# Designing a minibinder against a DUF1508 domain-containing protein

The site on this DUF1508 domain-containing protein is made of loops rich in threonine and other polar residues. With little hydrophobic surface to bury, a binder must win hydrogen-bonding partners away from water while holding a potentially mobile segment in place. The structures and outcomes described here all come from prediction, and no binding was measured.

Target sequence: MGKYIIRNTNTGVKFDLKAVNGEAIATSEVYSSESACEHGIEVVRTIAPKAPVEDQTARKVTTHTNPKFEVYLDHAGAFRFRLKARNGEIIVASESYTTKASALNGIDSIRRNANSPVVKQTD

Starting binder, 82 residues: SIRRIIRNFDPEAEAVIREVREGGEIILRVSVKVSRKDIDLYEIAREIIQHVFRIAEELGLQGTATQDIEGRTLELTFRLSQ

Co-folded model of the target and the binder:
């Protein structure tokens, strides 16, 4: 089982979801409070196991309603994914991957780790 | 409405809208043929998708849209369900 790590930043509070092996799978937006951040974790827990994947890199793109994962190419041409909530807000985003397969594996990892415990980083 | 969106781009466009319900799924097909080649079918598709998805959200539905554009013809297929 992975873990959600809540941590402070210069501008607020955010979380990272890490897999069992310690690799960061995704990071959240910056929240104004720890309570908002914890709510964001609950949204991931609720929607990530069932959210469909919209592959925006496909030749013909099937558009999905929210909530959804999106796989896309960033400005540098690397693959990334993000998870959008029902209202279209980006809840978490991935690092860059060199292949689409790696990005899709990252999405699968989020689904498997969605129910992970929360750990607060104090220092 | 879908027909009003189409009419705003091309009042002479031909449109056929078909809806089928199967096993709790709504399948909505929208076929549009515009009167001129310079009319932007991709923009029409985008506005129709946005409109249908807004209504779907209000009704608690989720689903997909696929599009096919060839020549002066747009085919949209929506698959919506609870």
């Amino acid at each position: 089982m992975g873990k959600y790590i809540i941590r402070n930043t210069n501008t607020g509070v955010k979380f990272d979801l890490k897999a069992v092996n310690g690799e960061a799978i995704a990071t959240s937006e910056v929240y104004s409070s720890e309570s908002a951040c914890e709510h964001g974790i609950e949204v991931v827990r609720t929607i990530a196991p069932k959210a469909p994947v919209e592959d925006q890199t496909a030749r013909k793109v099937t558009t999905h309603t929210n909530p959804k994962f999106e796989v896309y190419l960033d400005h540098a041409g690397a693959f990334r994914f993000r998870l959008k909530a029902r209202n279209g807000e980006i809840i978490v985003a991935s690092e860059s991957y060199t292949t689409k397969a790696s990005a899709l594996n990252g999405i699968d990892s989020i689904r498997r780790n969605a129910n992970s415990p929360v750990v607060k980083q104090t220092d | 409405s879908i027909r009003r969106i189409i009419r705003n781009f091309d009042p002479e466009a031909e449109a056929v809208i078909r809806e089928v319900r199967e096993g709790g799924e709504i399948i909505l097909r929208v076929s549009v043929k515009v009167s001129r080649k310079d009319i932007d079918l991709y923009e029409i598709a985008r506005e129709i998708i946005q409109h249908v998805f807004r209504i779907a959200e209000e009704l608690g539905l989720q689903g997909t849209a696929t599009q096919d554009i060839e020549g002066r013809t747009l085919e949209l297929t929506f698959r919506l369900s609870q």

The binder begins with its third strand alongside a target loop. Backbone hydrogen bonds join binder G63 to target T65 and binder A65 to target T63. On the same strand, T64 and T66 rest against the loop, and D68 forms a salt bridge with target K60. F53, on the binder's second helix, covers target T63, H64 and T65.

All edits are to the binder, and each trial is made from and compared with the baseline, the best design so far.

## 1. F53V/A65R/T66I

F53V/A65R/T66I is predicted to diminish binding sharply. No reliable bound structure emerges. Valine shortens the side chain covering the target loop, arginine adds bulk at a backbone pairing, and isoleucine removes a hydroxyl beside target T62. Any of these could be responsible.

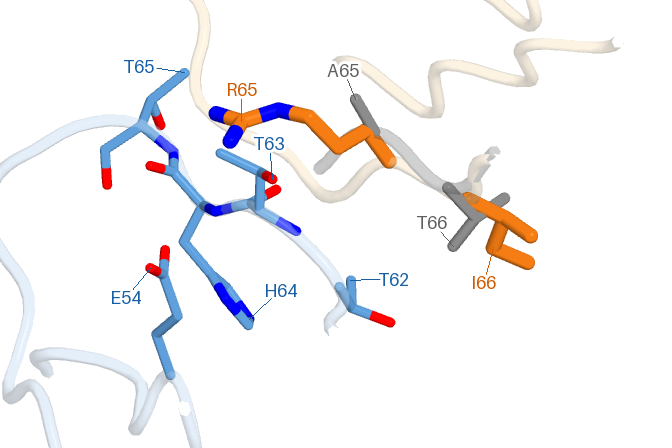
A65R/T66I overlaid on the baseline pose near target T62 to T65, with old side chains gray, new ones orange and target residues blue. Only one of the repeated predictions is pictured each time, with dashes for its possible hydrogen bonds; the text counts only contacts that most of the models share.

## 2. T64S

T64S is predicted to be harmless. Threonine touches target T62 and H64, whereas serine, one methyl group smaller, keeps only H64. The lost contact appears dispensable, but with no gain the baseline retains threonine.

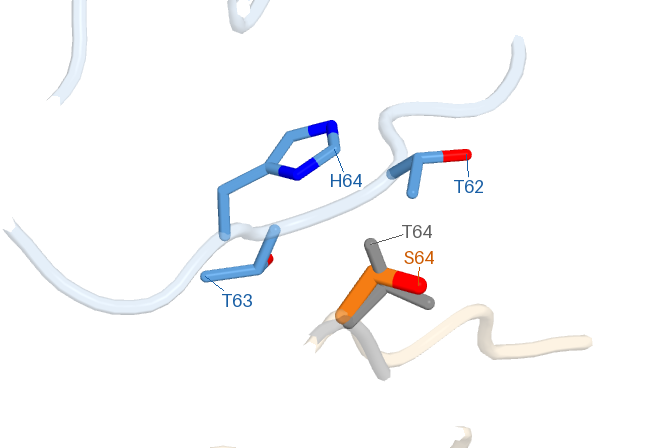
T64S beside target T62, T63 and H64.

## 3. F53W

The single edit F53W is predicted to be very harmful. Phenylalanine lies against target T63, H64 and T65, but with tryptophan the complex cannot be placed reliably. Aromatic character is evidently insufficient, and the larger ring system may not fit between helix and loop.

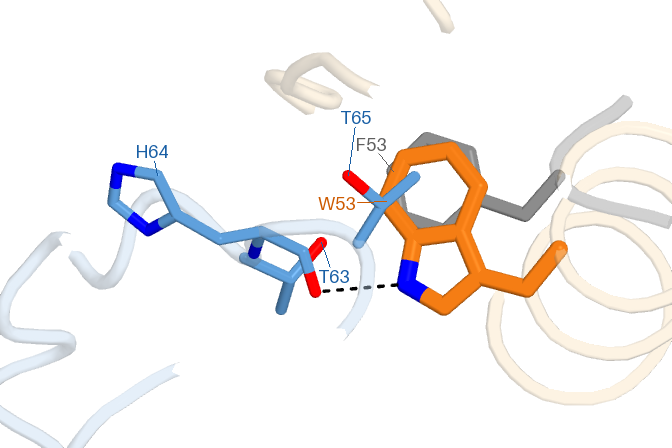
F53W with target T63, H64 and T65.

## 4. T64S/T73S

Together, T64S/T73S is predicted to leave binding essentially unchanged. S64 again keeps target H64 and loses T62, while position 73, on the fourth strand, has no lasting target contact as either residue. Neither edit is kept.

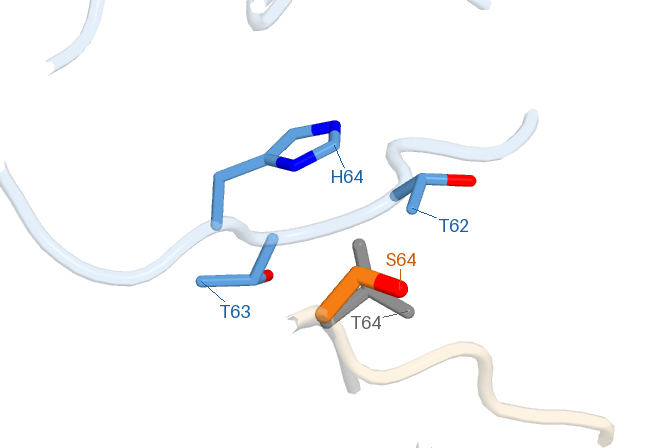
T64S next to target T62, T63 and H64.

## 5. G63Y/D68Q

A steep loss of binding is predicted for G63Y/D68Q. The binding mode becomes uncertain. Tyrosine puts a ring where glycine hydrogen-bonds to target T65, and glutamine removes the charge that pairs with target K60. The two effects cannot be separated here.

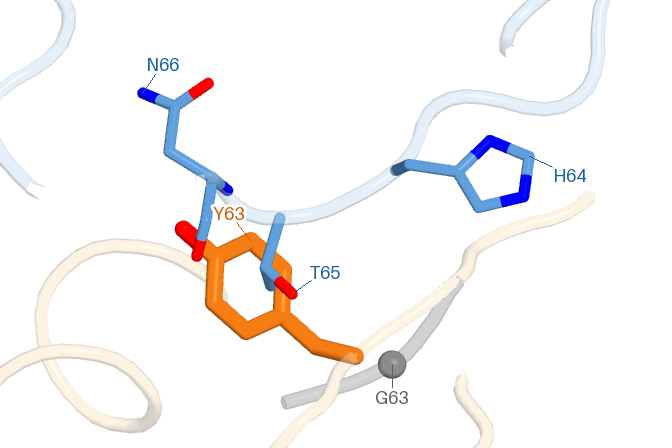
G63Y overlaid on the baseline pose by target H64, T65 and N66.

## 6. G63F

G63F alone is predicted to diminish binding greatly. Glycine's hydrogen bonds to target T65 give way to an unresolved interface. Having no side chain, glycine permits close approach and unusual backbone angles, and a phenyl ring could interfere with either.

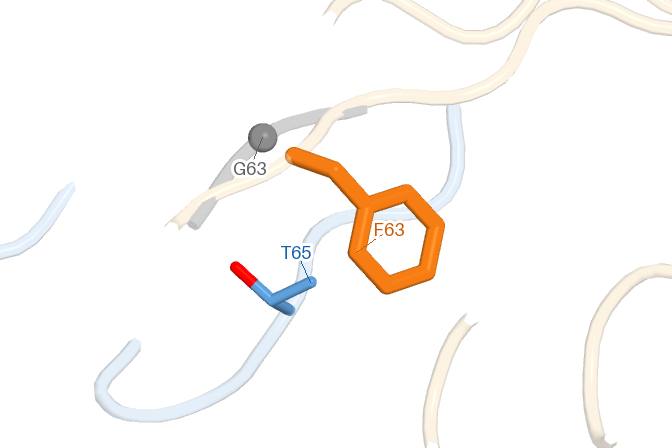
G63F superimposed on the baseline pose at target T65.

## 7. D68E

D68E is predicted to be severely harmful. Aspartate forms a salt bridge with target K60, and glutamate yields no dependable complex despite carrying the same charge. Its extra methylene may misplace the carboxylate, although the contacts do not explain so large an effect.

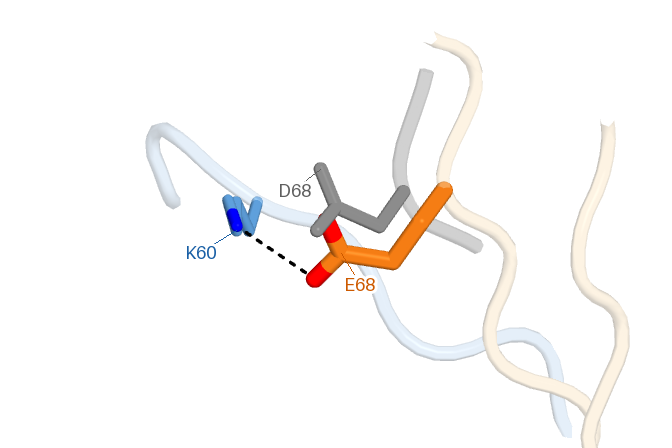
D68E and target K60.

## 8. K37S/Q62S

K37S/Q62S is predicted to boost binding and becomes the baseline. Loop position 37 has no stable target contact before or after, and position 62, on the third strand, only grazes target T65 as either residue. The contacts do not account for the gain, and neither edit can be credited alone. The link from binder D68 to target K60 actually fades to a marginal touch.

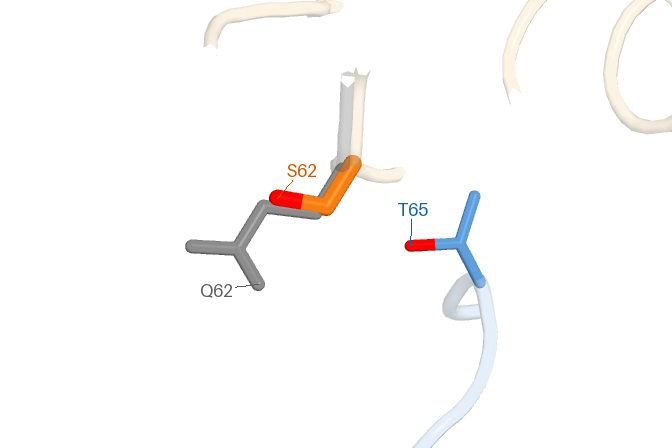
Q62S near target T65.

## 9. F53Y/G63Q/D68E

For F53Y/G63Q/D68E, the predicted effect is very harmful. No trustworthy pose remains. Tyrosine adds a hydroxyl to the ring covering the target loop, and glutamine adds a side chain opposite target T65. Since D68E was damaging by itself, this says little about the other two.

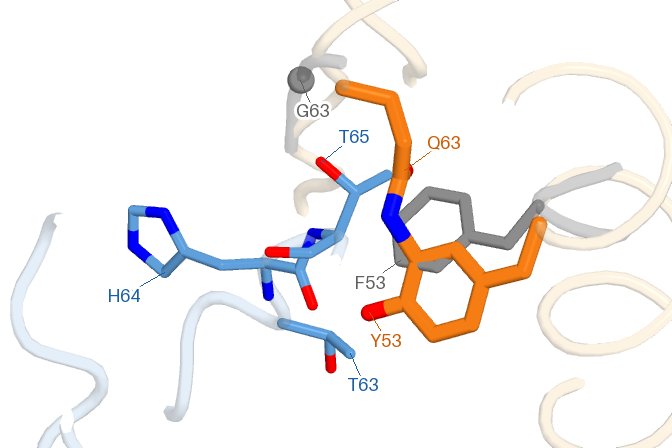
F53Y/G63Q overlaid on the baseline pose by target T63, H64 and T65.

## 10. G63F

On the updated baseline, G63F is again predicted to diminish binding drastically. Glycine still pairs with target T65, and phenylalanine again leaves the pose undefined. Shortening the neighbouring binder residue to serine apparently does not make a ring tolerable.

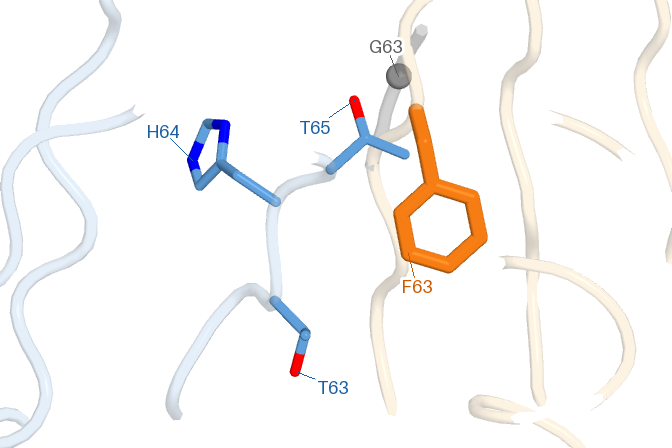
G63F superimposed on the baseline pose beside target T63, H64 and T65.

## 11. T66D

T66D is predicted to be helpful and is carried forward. Threonine simply rests against target T62, while aspartate keeps that contact and adds a hydrogen bond. A carboxylate is a good acceptor for such a polar neighbour. The salt bridge from binder D68 to target K60 also returns, so the benefit may come from steadying this end of the strand.

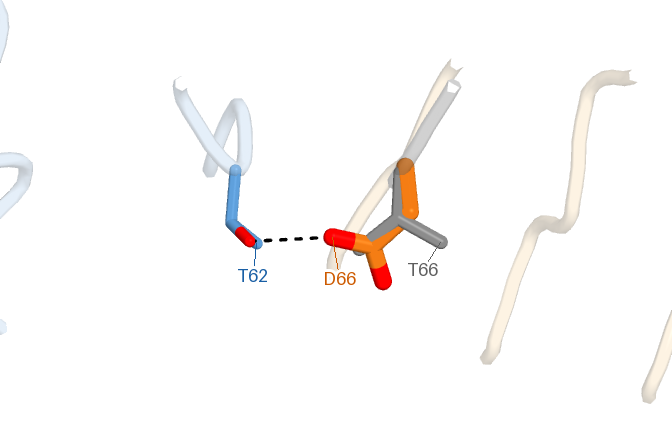
T66D beside target T62.

## 12. G60V/S62A/A65D

G60V/S62A/A65D is predicted to be strongly harmful. The complex loses its defined arrangement. Valine restricts a binder loop glycine that makes no consistent target contact, alanine removes a hydroxyl near target T65, and aspartate brings charge to the pairing with target T63. Either folding or fit could suffer.

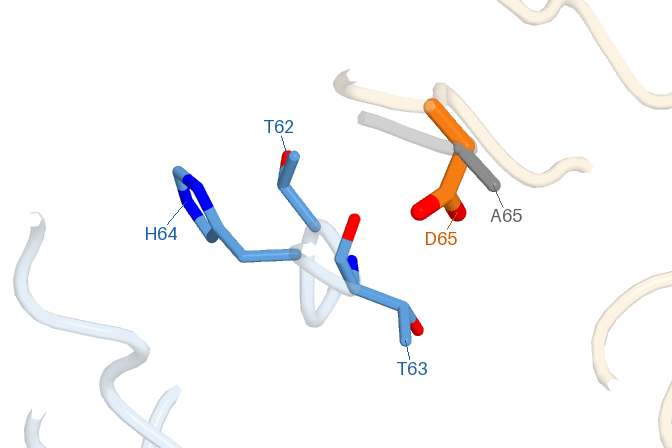
A65D overlaid on the baseline pose near target T62, T63 and H64.

## 13. F53N/G63S

Predicted binding is much diminished by F53N/G63S. No convincing pose is found. Asparagine replaces the ring over target T63, H64 and T65 with a small amide, while serine adds a side chain at the pairing with T65. Whether serine alone would be tolerated remains open.

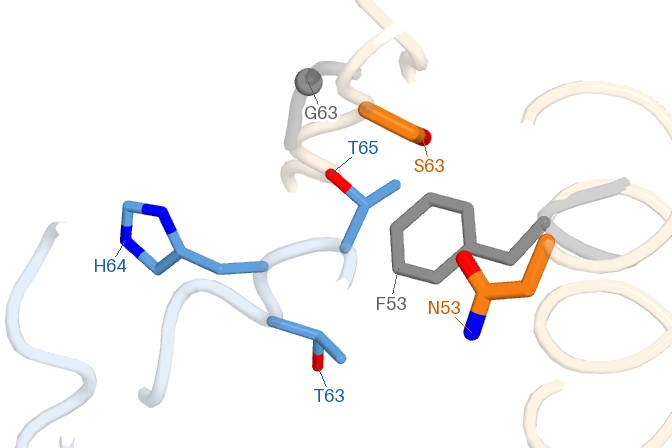
F53N/G63S superimposed on the baseline pose by target T63, H64 and T65.

## 14. L41K/H51Y/E57D

L41K/H51Y/E57D is predicted to boost binding, and all three edits join the baseline. They lie on the second helix, where positions 41 and 51 make no persistent target contact before or after. E57 only brushes target R86, whereas D57 forms a salt bridge and a hydrogen bond involving backbone with it. The shorter acid plausibly meets the arginine better, though its contribution is not isolated.

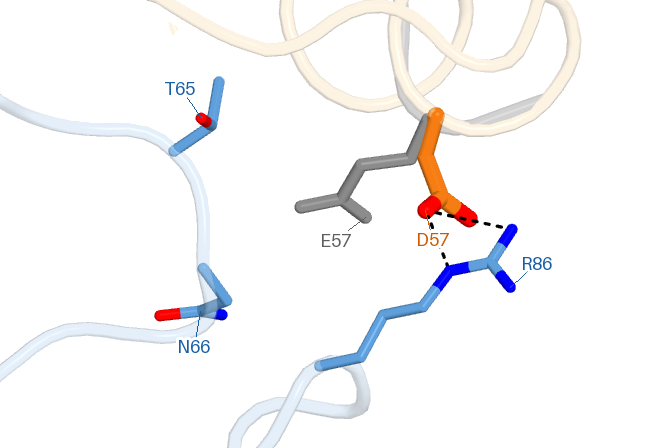
E57D with target T65, N66 and R86.

## 15. A65Y

By itself, A65Y is predicted to be highly harmful. Alanine pairs with target T63 through its backbone, and with tyrosine no reliable pose survives. Tyrosine has the same backbone groups, so its bulk probably obstructs the pairing or disturbs the binder's own packing.

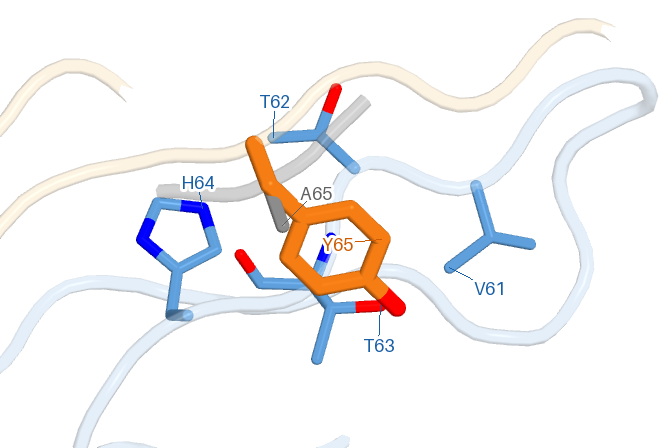
A65Y overlaid on the baseline pose along target V61 to H64.

## 16. F53T/T64Y/D66Q

A large drop in binding is predicted for F53T/T64Y/D66Q. The interface becomes indeterminate. The edits remove the ring covering the target loop, add bulk beside target T62 and H64, and neutralize the acid that hydrogen-bonds to T62. No single cause can be assigned.

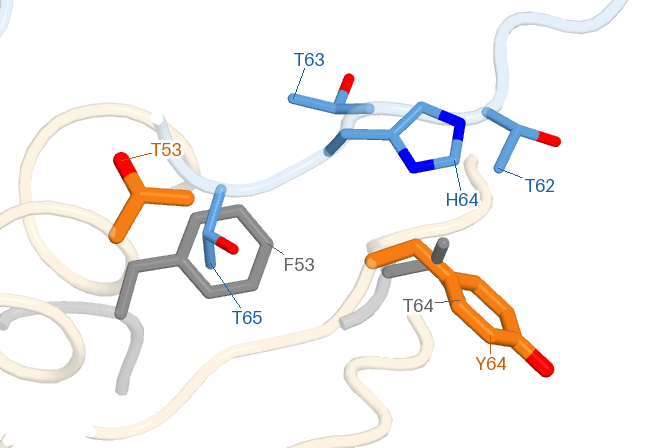
T64Y and F53T with target T62 to T65.

## 17. F53S/A65M

F53S/A65M is predicted to diminish binding severely. Again there is no dependable pose. Serine gives up most of the surface that phenylalanine offers target T63, H64 and T65, and methionine enlarges the residue paired with T63. Both lost packing and crowding are plausible.

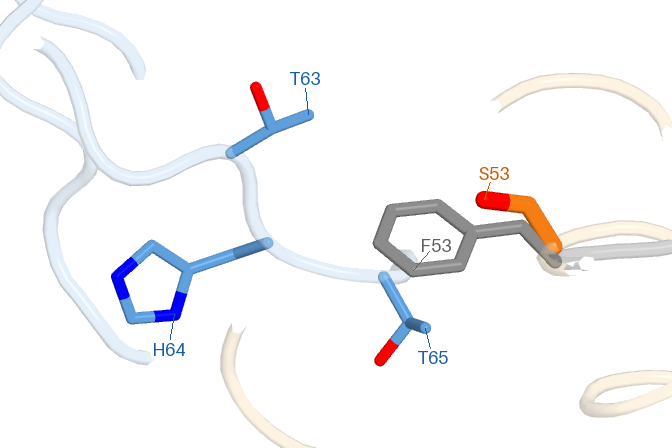
F53S superimposed on the baseline pose near target T63, H64 and T65.

## What the predictions favor

The best design carries K37S/L41K/H51Y/E57D/Q62S/T66D, from trials 8, 11 and 14. It is predicted to bind far better than the starting design, with a confidently modelled interface.

Final sequence: SIRRIIRNFDPEAEAVIREVREGGEIILRVSVKVSRSDIDKYEIAREIIQYVFRIADELGLSGTADQDIEGRTLELTFRLSQ

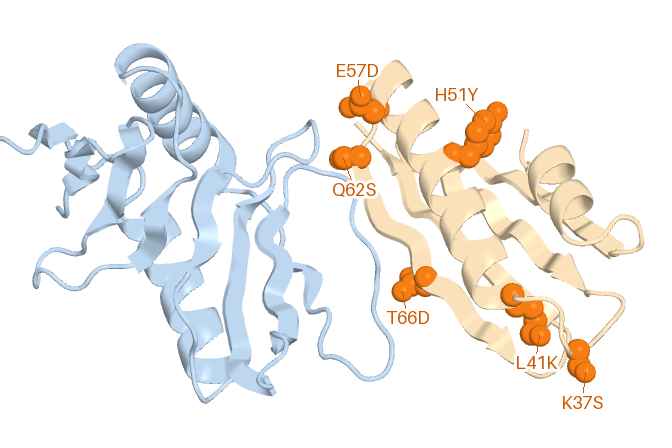
The final complex, with the target pale blue, the binder pale orange and side chains that differ from the start as orange spheres.

The predictions favor a binder strand that pairs backbone to backbone with target T63 and T65, using glycine at binder position 63 and alanine at 65. Above that pairing, they favor phenylalanine at 53, covering target T63, H64 and T65. Position 64 accepts threonine or serine against target H64. Around this core they favor short acids: binder D66 for target T62, D68 for K60 and, less certainly, D57 for R86.

The clearest things to avoid are aromatic rings at binder positions 63 and 65, tryptophan at 53 and glutamate at 68, each very harmful in prediction as a single edit. Every other replacement at these positions also fares badly, but only in combination, so the case against each is weaker.